User: One lysine stands out at this site on an ASCH domain-containing protein from Sphingobacterium: three acidic side chains of a nanobody gather around it.

The target is: MEHINFSKNWNNKLDCEAFTTLRMPNERYKTGQVFEITLNEESKGCATLVAIKYINLEDITEYIARLDTGCSAEDCKNLIRDIYPKADFTQQRLAYLLFVKSKDN

The starting nanobody is: QWQLVESGGGLVQAGGSLRLSCTASGFSIIGAILGWYRQTAGNEREWVAFIWEDGEANYADSVKGRFTISRDNAKNTVYLQMNSLKPEDTAVYYCAALTAPRRTLSWGQGTPVTVSS

Modelled complex:
């Protein structure tokens, strides 16, 4: 099973039924795929990747930033620059992913 | 109070079309991520389509090419145009919204769709 790890539970979003994340693009991100969600390698359950789009760092809006991290757009962009300090975001787009947690059948 | 209300369901022949609507009240869909799910008896809800705040859409494989999700922010409404309907599309359809102030998906009451063969 594919997994996606978080180093911090920004705005407690991993405790919610749905959440977003901004990541470097990766071919393993496909809609319909189930991922194990981990926080510091501890399981937070499974979620389905239901939507993907690709955005430039500079196009992160207040809506995106508040939903994703609880931060302003400026602080969210700076957080991403700190996570990927060698990336050139004039040439590199981000994958904006939407996950929805599975409920038991 | 915040509500989502689905409408437009009904009985339709296979090969037919329906347009579902979902209108929000108590909050604006501007900036929201919106979606449609469906559920058959005894099964969990399955996602059908999502539309981003800017109108970009994603679809489940089972509906690609047949269904179109759209939004009208001025009417506070999200739509699902369902074409080339099949009996396996029979379900209760639910809309959902994810907003920054409210990070939990909000669900409407559902609108039943029956596709006869």
């Amino acid at each position: 099973m594919e997994h996606i790890n978080f180093s911090k539970n920004w705005n407690n979003k991993l405790d919610c039924e749905a959440f977003t994340t901004l990541r470097m693009p990766n071919e393993r991100y496909k809609t319909g795929q189930v991922f194990e969600i981990t926080l510091n390698e501890e399981s937070k359950g499974c979620a389905t990747l239901v939507a993907i789009k690709y955005i430039n760092l500079e196009d992160i809006t207040e809506y995106i930033a508040r939903l994703d991290t609880g931060c302003s757009a400026e602080d969210c962009k700076n957080l991403i620059r700190d996570i990927y300090p060698k990336a050139d975001f004039t040439q590199q787009r981000l994958a904006y992913l939407l996950f929805v947690k599975s409920k038991d059948n | 109070q915040w509500q989502l209300v689905e409408s437009g369901g009904g009985l339709v022949q296979a090969g037919g079309s329906l347009r579902l609507s979902c209108t929000a009240s108590g909050f604006s869909i501007i900036g929201a991520i919106l979606g449609w799910y469906r559920q058959t008896a005894g099964n969990e809800r399955e996602w059908v389509a999502f539309i981003w705040e800017d109108g970009e859409a994603n679809y489940a494989d089972s509906v690609k090419g047949r269904f179109t999700i759209s939004r009208d922010n001025a009417k506070n409404t999200v739509y699902l145009q369902m074409n080339s309907l099949k009996p396996e599309d029979t379900a209760v359809y639910y809309c959902a919204a994810l907003t920054a102030p409210r990070r939990t998906l909000s669900w409407g009451q559902g609108t039943p769709v029956t596709v006869s063969s």

How do they meet?

Expert: The structures are computed, not measured, and so is each verdict on whether a replacement strengthens, weakens or maintains binding. Numbering runs sequentially along each chain, not by an antibody scheme.

That lysine is target K53, met by E53, D54 and E56 in the binder's CDR2 loop. Binder F50 and W52 cover neighboring target strands, while CDR1 and CDR3 reach the target's helical Y63, R66 and L67. This is the first working design.

User: What happens with G31S in CDR1 and L98G in CDR3?

Expert: The calculation strongly disfavors this variant. Binder L98 rests against target A18 and L67, and glycine loses both contacts. S31 also loses a faint touch on target Y63. Removing hydrophobic bulk probably hurts, though the replacements are not separated.

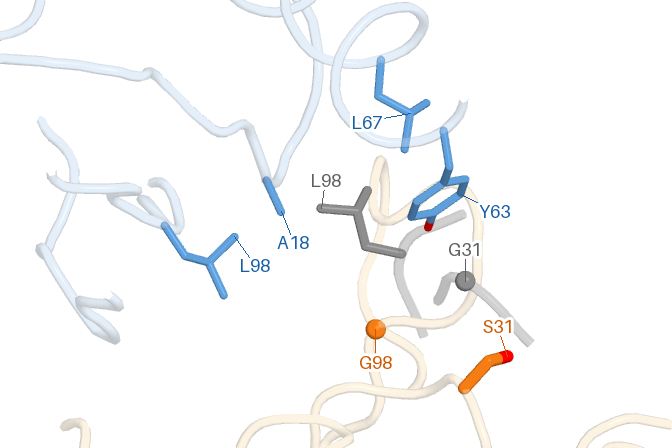
L98G and G31S near target A18, Y63, L67 and L98, with old side chains gray, new ones orange and target residues blue. Only one of the repeated predictions is pictured each time, with dashes for its possible hydrogen bonds; some don't hold up in repeat predictions, and the text doesn't count them.

User: And S28T in CDR1 with E53D in CDR2?

Expert: This pair is favored and becomes the working design. Position 28 has no lasting contact either way, and the shorter D53 keeps the salt bridge to target K53. Elsewhere, framework E44 pairs with target K103, and binder A100 gains contacts with target Y63 and L67, suggesting a better overall fit.

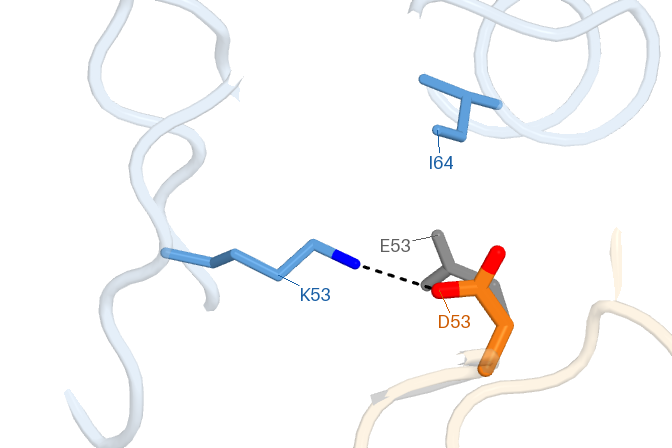
E53D beside target K53 and I64.

User: What about N58M in CDR2?

Expert: It is disfavored. Methionine keeps asparagine's contact with target A51 and adds T31, while binder E44 stops resting against target K103. The local contacts do not explain the result.

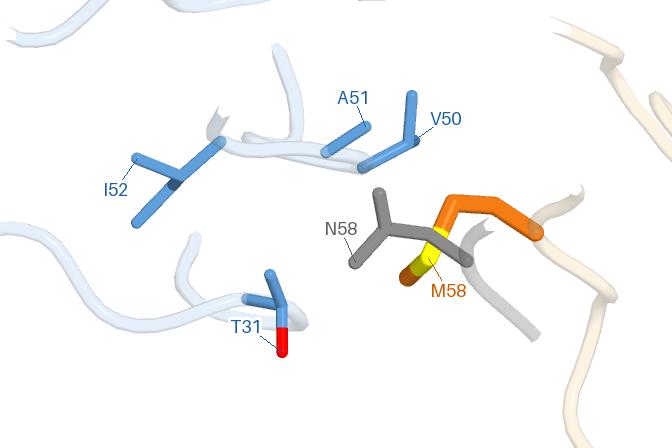
N58M with target T31, V50, A51 and I52.

User: How does A32L in CDR1 fare?

Expert: It is strongly disfavored. Leucine presses against target Y63, which alanine only grazes, but binder I33 loses target L98 and binder F50 loses target V50. The added bulk may lever the binder away from the strands.

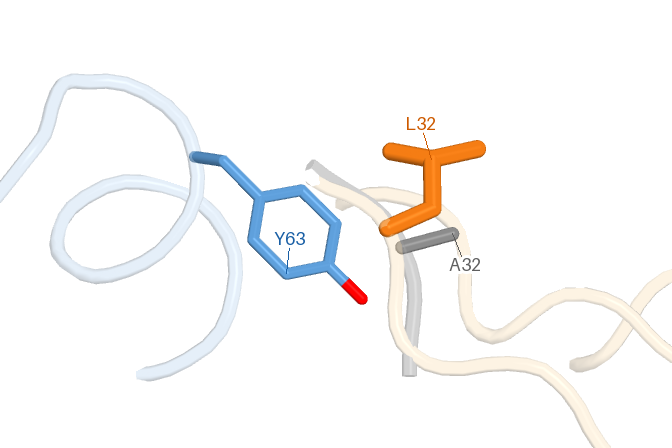
A32L next to target Y63.

User: What of D54Q in CDR2 with R103L in CDR3?

Expert: The calculation disfavors them. Q54 gives up the salt bridge to target K53, although binder E56 forms one. L103 lies against target N11, K13 and C16 but lacks arginine's hydrogen bond to the N11 backbone. Either polar loss could be responsible.

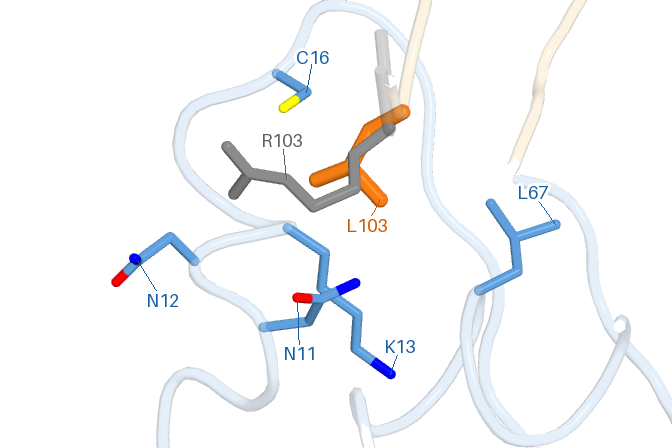
R103L among target N11, N12, K13, C16 and L67.

User: And R103W?

Expert: This variant is heavily disfavored. Tryptophan settles on target A18, abandoning N11 and its backbone hydrogen bond, and binder A100 loses target L67. Arginine's flexible, polar reach seems better suited to this target loop.

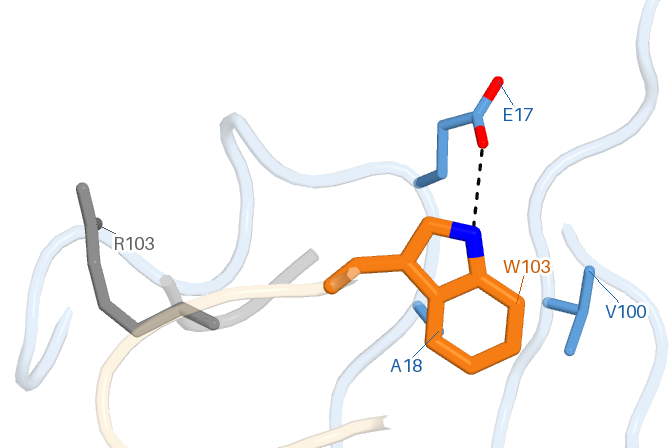
R103W near target E17, A18 and V100, with the old binder laid onto the new pose.

User: What do I30T and I33Q do in CDR1?

Expert: Together they are strongly disfavored. I30 brushes target Y63 and I33 sits against target L98, whereas neither polar successor holds a contact. Lost hydrophobic coverage is a plausible cause.

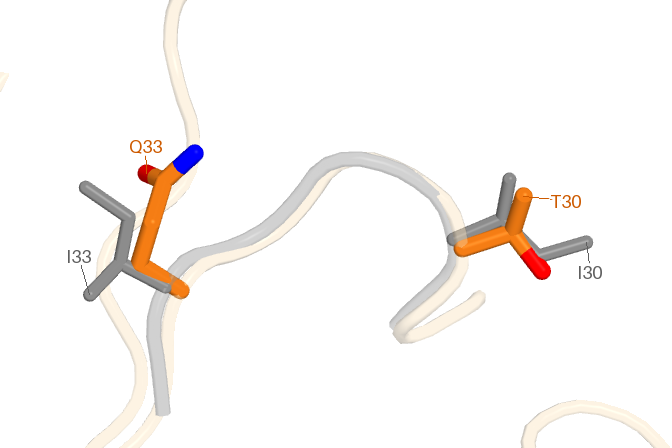
I30T and I33Q, with the old binder laid onto the new pose and no target residue close enough to draw.

User: How about F50D in CDR2 with R103L?

Expert: The calculation strongly disfavors the pair and cannot place the binder reliably. F50 normally covers target V50, L98 and V100, and R103 bonds to target N11. Since the earlier variant containing R103L still docks, suspicion falls on putting a charge against that nonpolar patch.

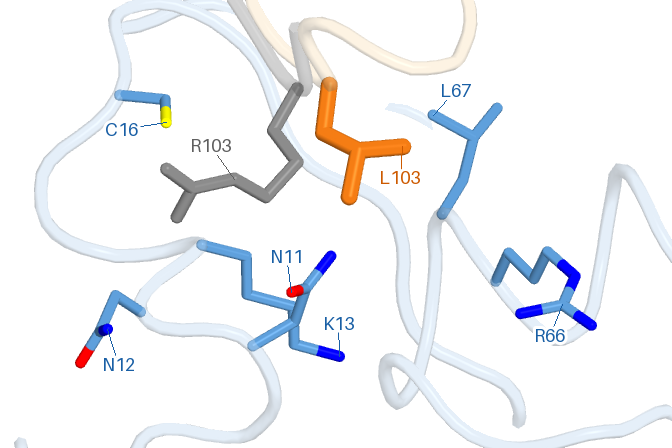
R103L with target N11, N12, K13, C16, R66 and L67.

User: What does I33M do in CDR1?

Expert: It is strongly disfavored. Isoleucine's contact with target L98 gives way to glancing touches on target Y63, L67 and L98. Methionine is also hydrophobic, so the branched shape may matter.

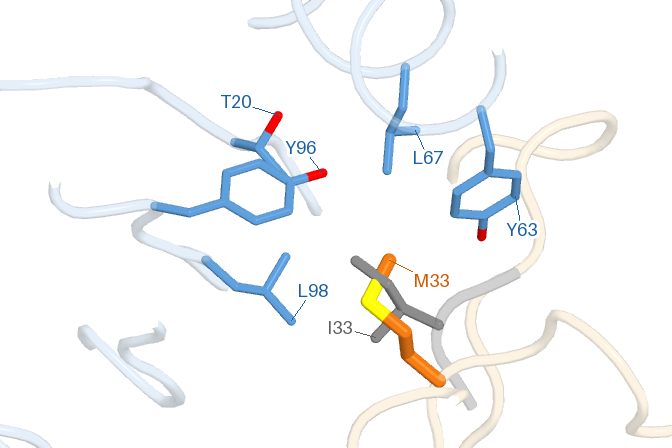
I33M among target T20, Y63, L67, Y96 and L98.

User: And A32M, next door?

Expert: It is disfavored. Methionine leans on target Y63 more than alanine does, but the binder shifts, and its I33 and F50 lose target L98 and V50 respectively. As with leucine, size appears to be the problem.

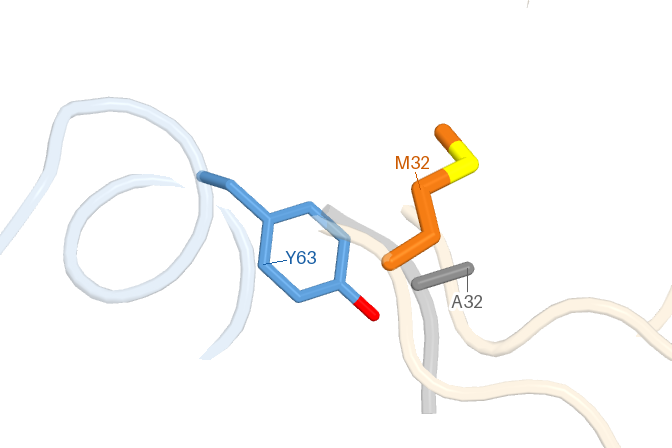
A32M beside target Y63.

User: What comes of P101E in CDR3?

Expert: The calculation favors it, so it joins S28T and E53D in the working design. Proline skims target Y63 and R66, and glutamate skims only Y63, while binder L105 and W107 gain target E17. A freer loop or an acid near target R66 might help, but this model shows no salt bridge there.

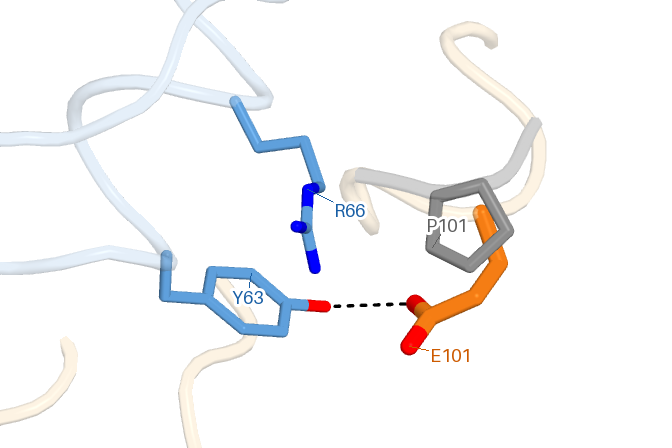
P101E near target Y63 and R66.

User: What about N58M with Y59L in CDR2?

Expert: That variant is strongly disfavored. M58 still meets target T31 and A51 but loses the hydrogen bond that N58 now makes to the backbone of target I52. L59 loses a light touch on target T31. Both variants containing M58 fare poorly, though Y59L may add its own cost.

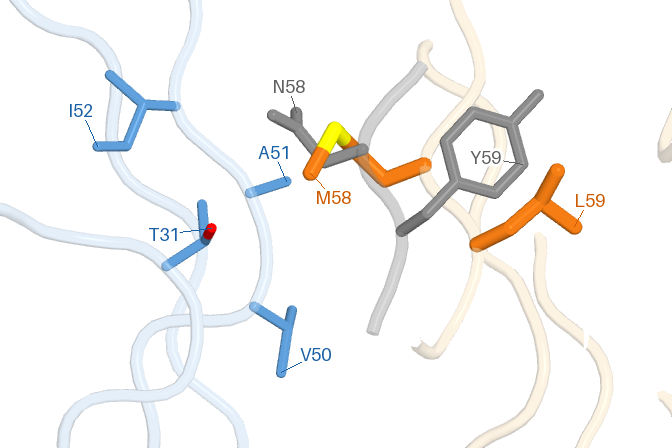
N58M and Y59L with target T31, V50, A51 and I52.

User: And I33Q alone?

Expert: It is strongly disfavored, even with I30 intact. Here isoleucine lightly contacts target T20, L67, Y96 and L98, while glutamine grazes Y63 and L98. A polar amide probably suits this largely nonpolar surface poorly.

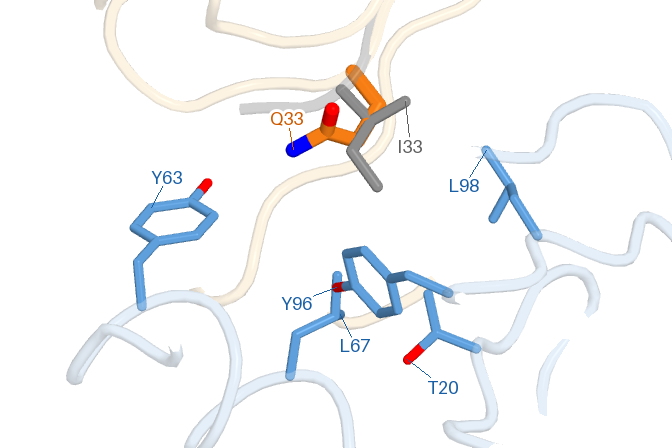
I33Q among target T20, Y63, L67, Y96 and L98.

User: How does L105K in CDR3 do?

Expert: The calculation disfavors it. Leucine lies against target E17 and A18, whereas lysine scarcely reaches E17 despite their opposite charges. Binder R45 gains a salt bridge to target E17, apparently too little to offset the lost packing.

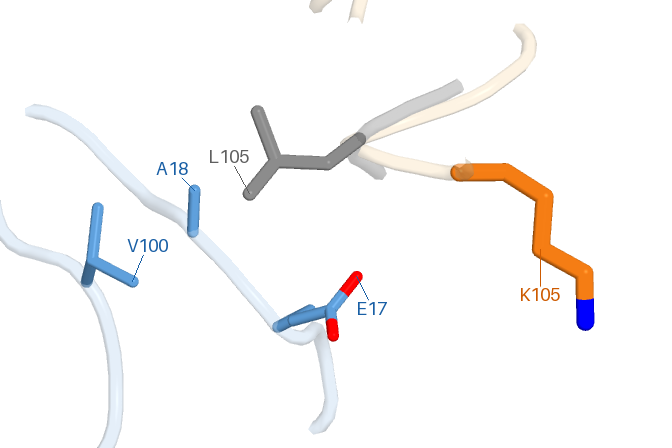
L105K near target E17, A18 and V100.

User: What happens with W52F in CDR2?

Expert: It is favored and enters the working design. The smaller ring keeps target A51, I52, K53 and Y96 but releases L98, while binder I33 settles onto target L67 and L98. Phenylalanine may leave its neighbor room to fit.

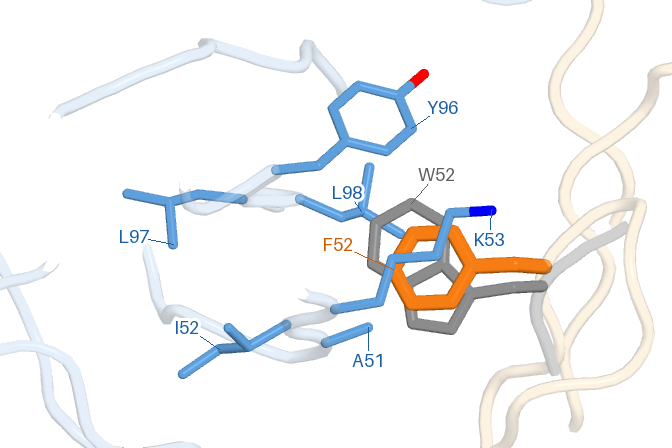
W52F with target A51, I52, K53, Y96, L97 and L98.

User: And I30R in CDR1 with D53E in CDR2?

Expert: The calculation is essentially indifferent, and the working design stays. Arginine lies on target Y63 as isoleucine does, and E53 keeps the bridge to target K53 while adding I64. Binder E44 nears the like-charged target D104, possibly offsetting any gain.

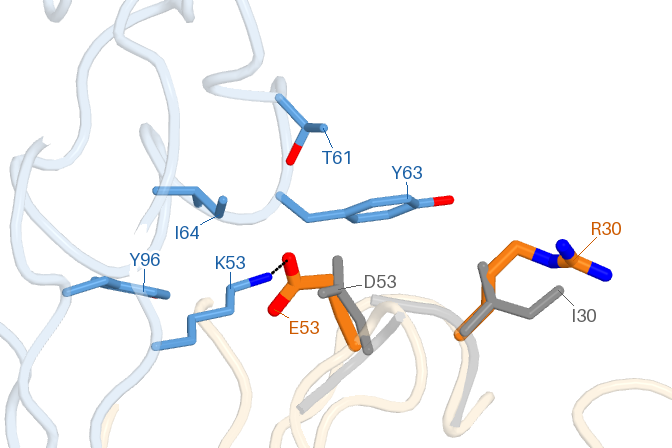
D53E and I30R with target K53, T61, Y63, I64 and Y96.

User: What about E56D in CDR2?

Expert: It comes out about neutral and is not kept. Either acid rests against target K53, so length seems unimportant here.

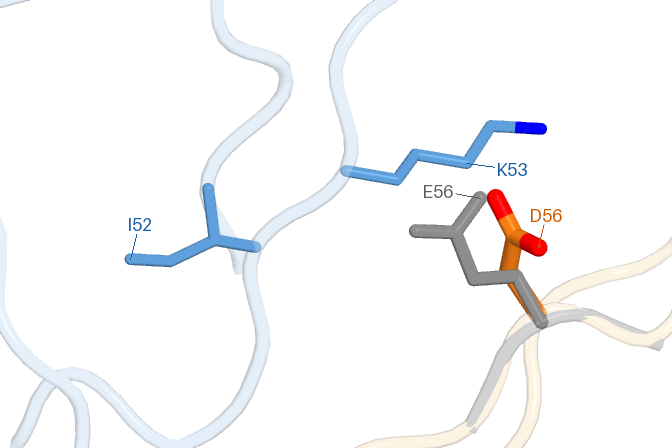
E56D beside target I52 and K53.

User: Which design is best overall, and what does this target want?

Expert: The design carrying S28T, W52F, E53D and P101E, which is strongly favored over the start and has a confidently predicted interface: QWQLVESGGGLVQAGGSLRLSCTASGFTIIGAILGWYRQTAGNEREWVAFIFDDGEANYADSVKGRFTISRDNAKNTVYLQMNSLKPEDTAVYYCAALTAERRTLSWGQGTPVTVSS

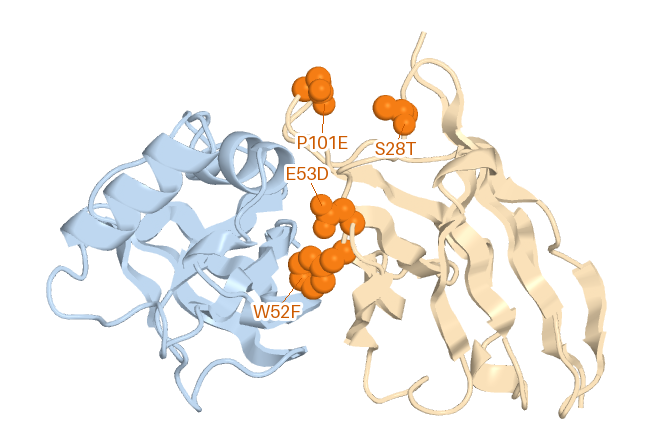
The final complex, with the target pale blue, the binder pale orange and side chains that differ from the start as orange spheres.

The predictions favor a closely fitted hydrophobic center. Binder F50 and F52 cover the target strands, with phenylalanine preferred to tryptophan at 52. Branched I33 meets target L67, Y96 and L98, and the binder's L98 and L105 flank target A18.

Around that center, they favor specific polar partners: acids at binder 53 and 54 for target K53, and binder N58 and R103 for the backbone of target I52 and N11. Binder E101 forms a salt bridge with target R66 in the final model.

They disfavor bulk at binder 32, methionine or glutamine at 33, methionine at 58, tryptophan at 103 and lysine at 105. Paired replacements also warn against a charge at 50 or glycine at 98. Extra contacts alone do not ensure stronger predicted binding, especially when they disturb the packing already in place.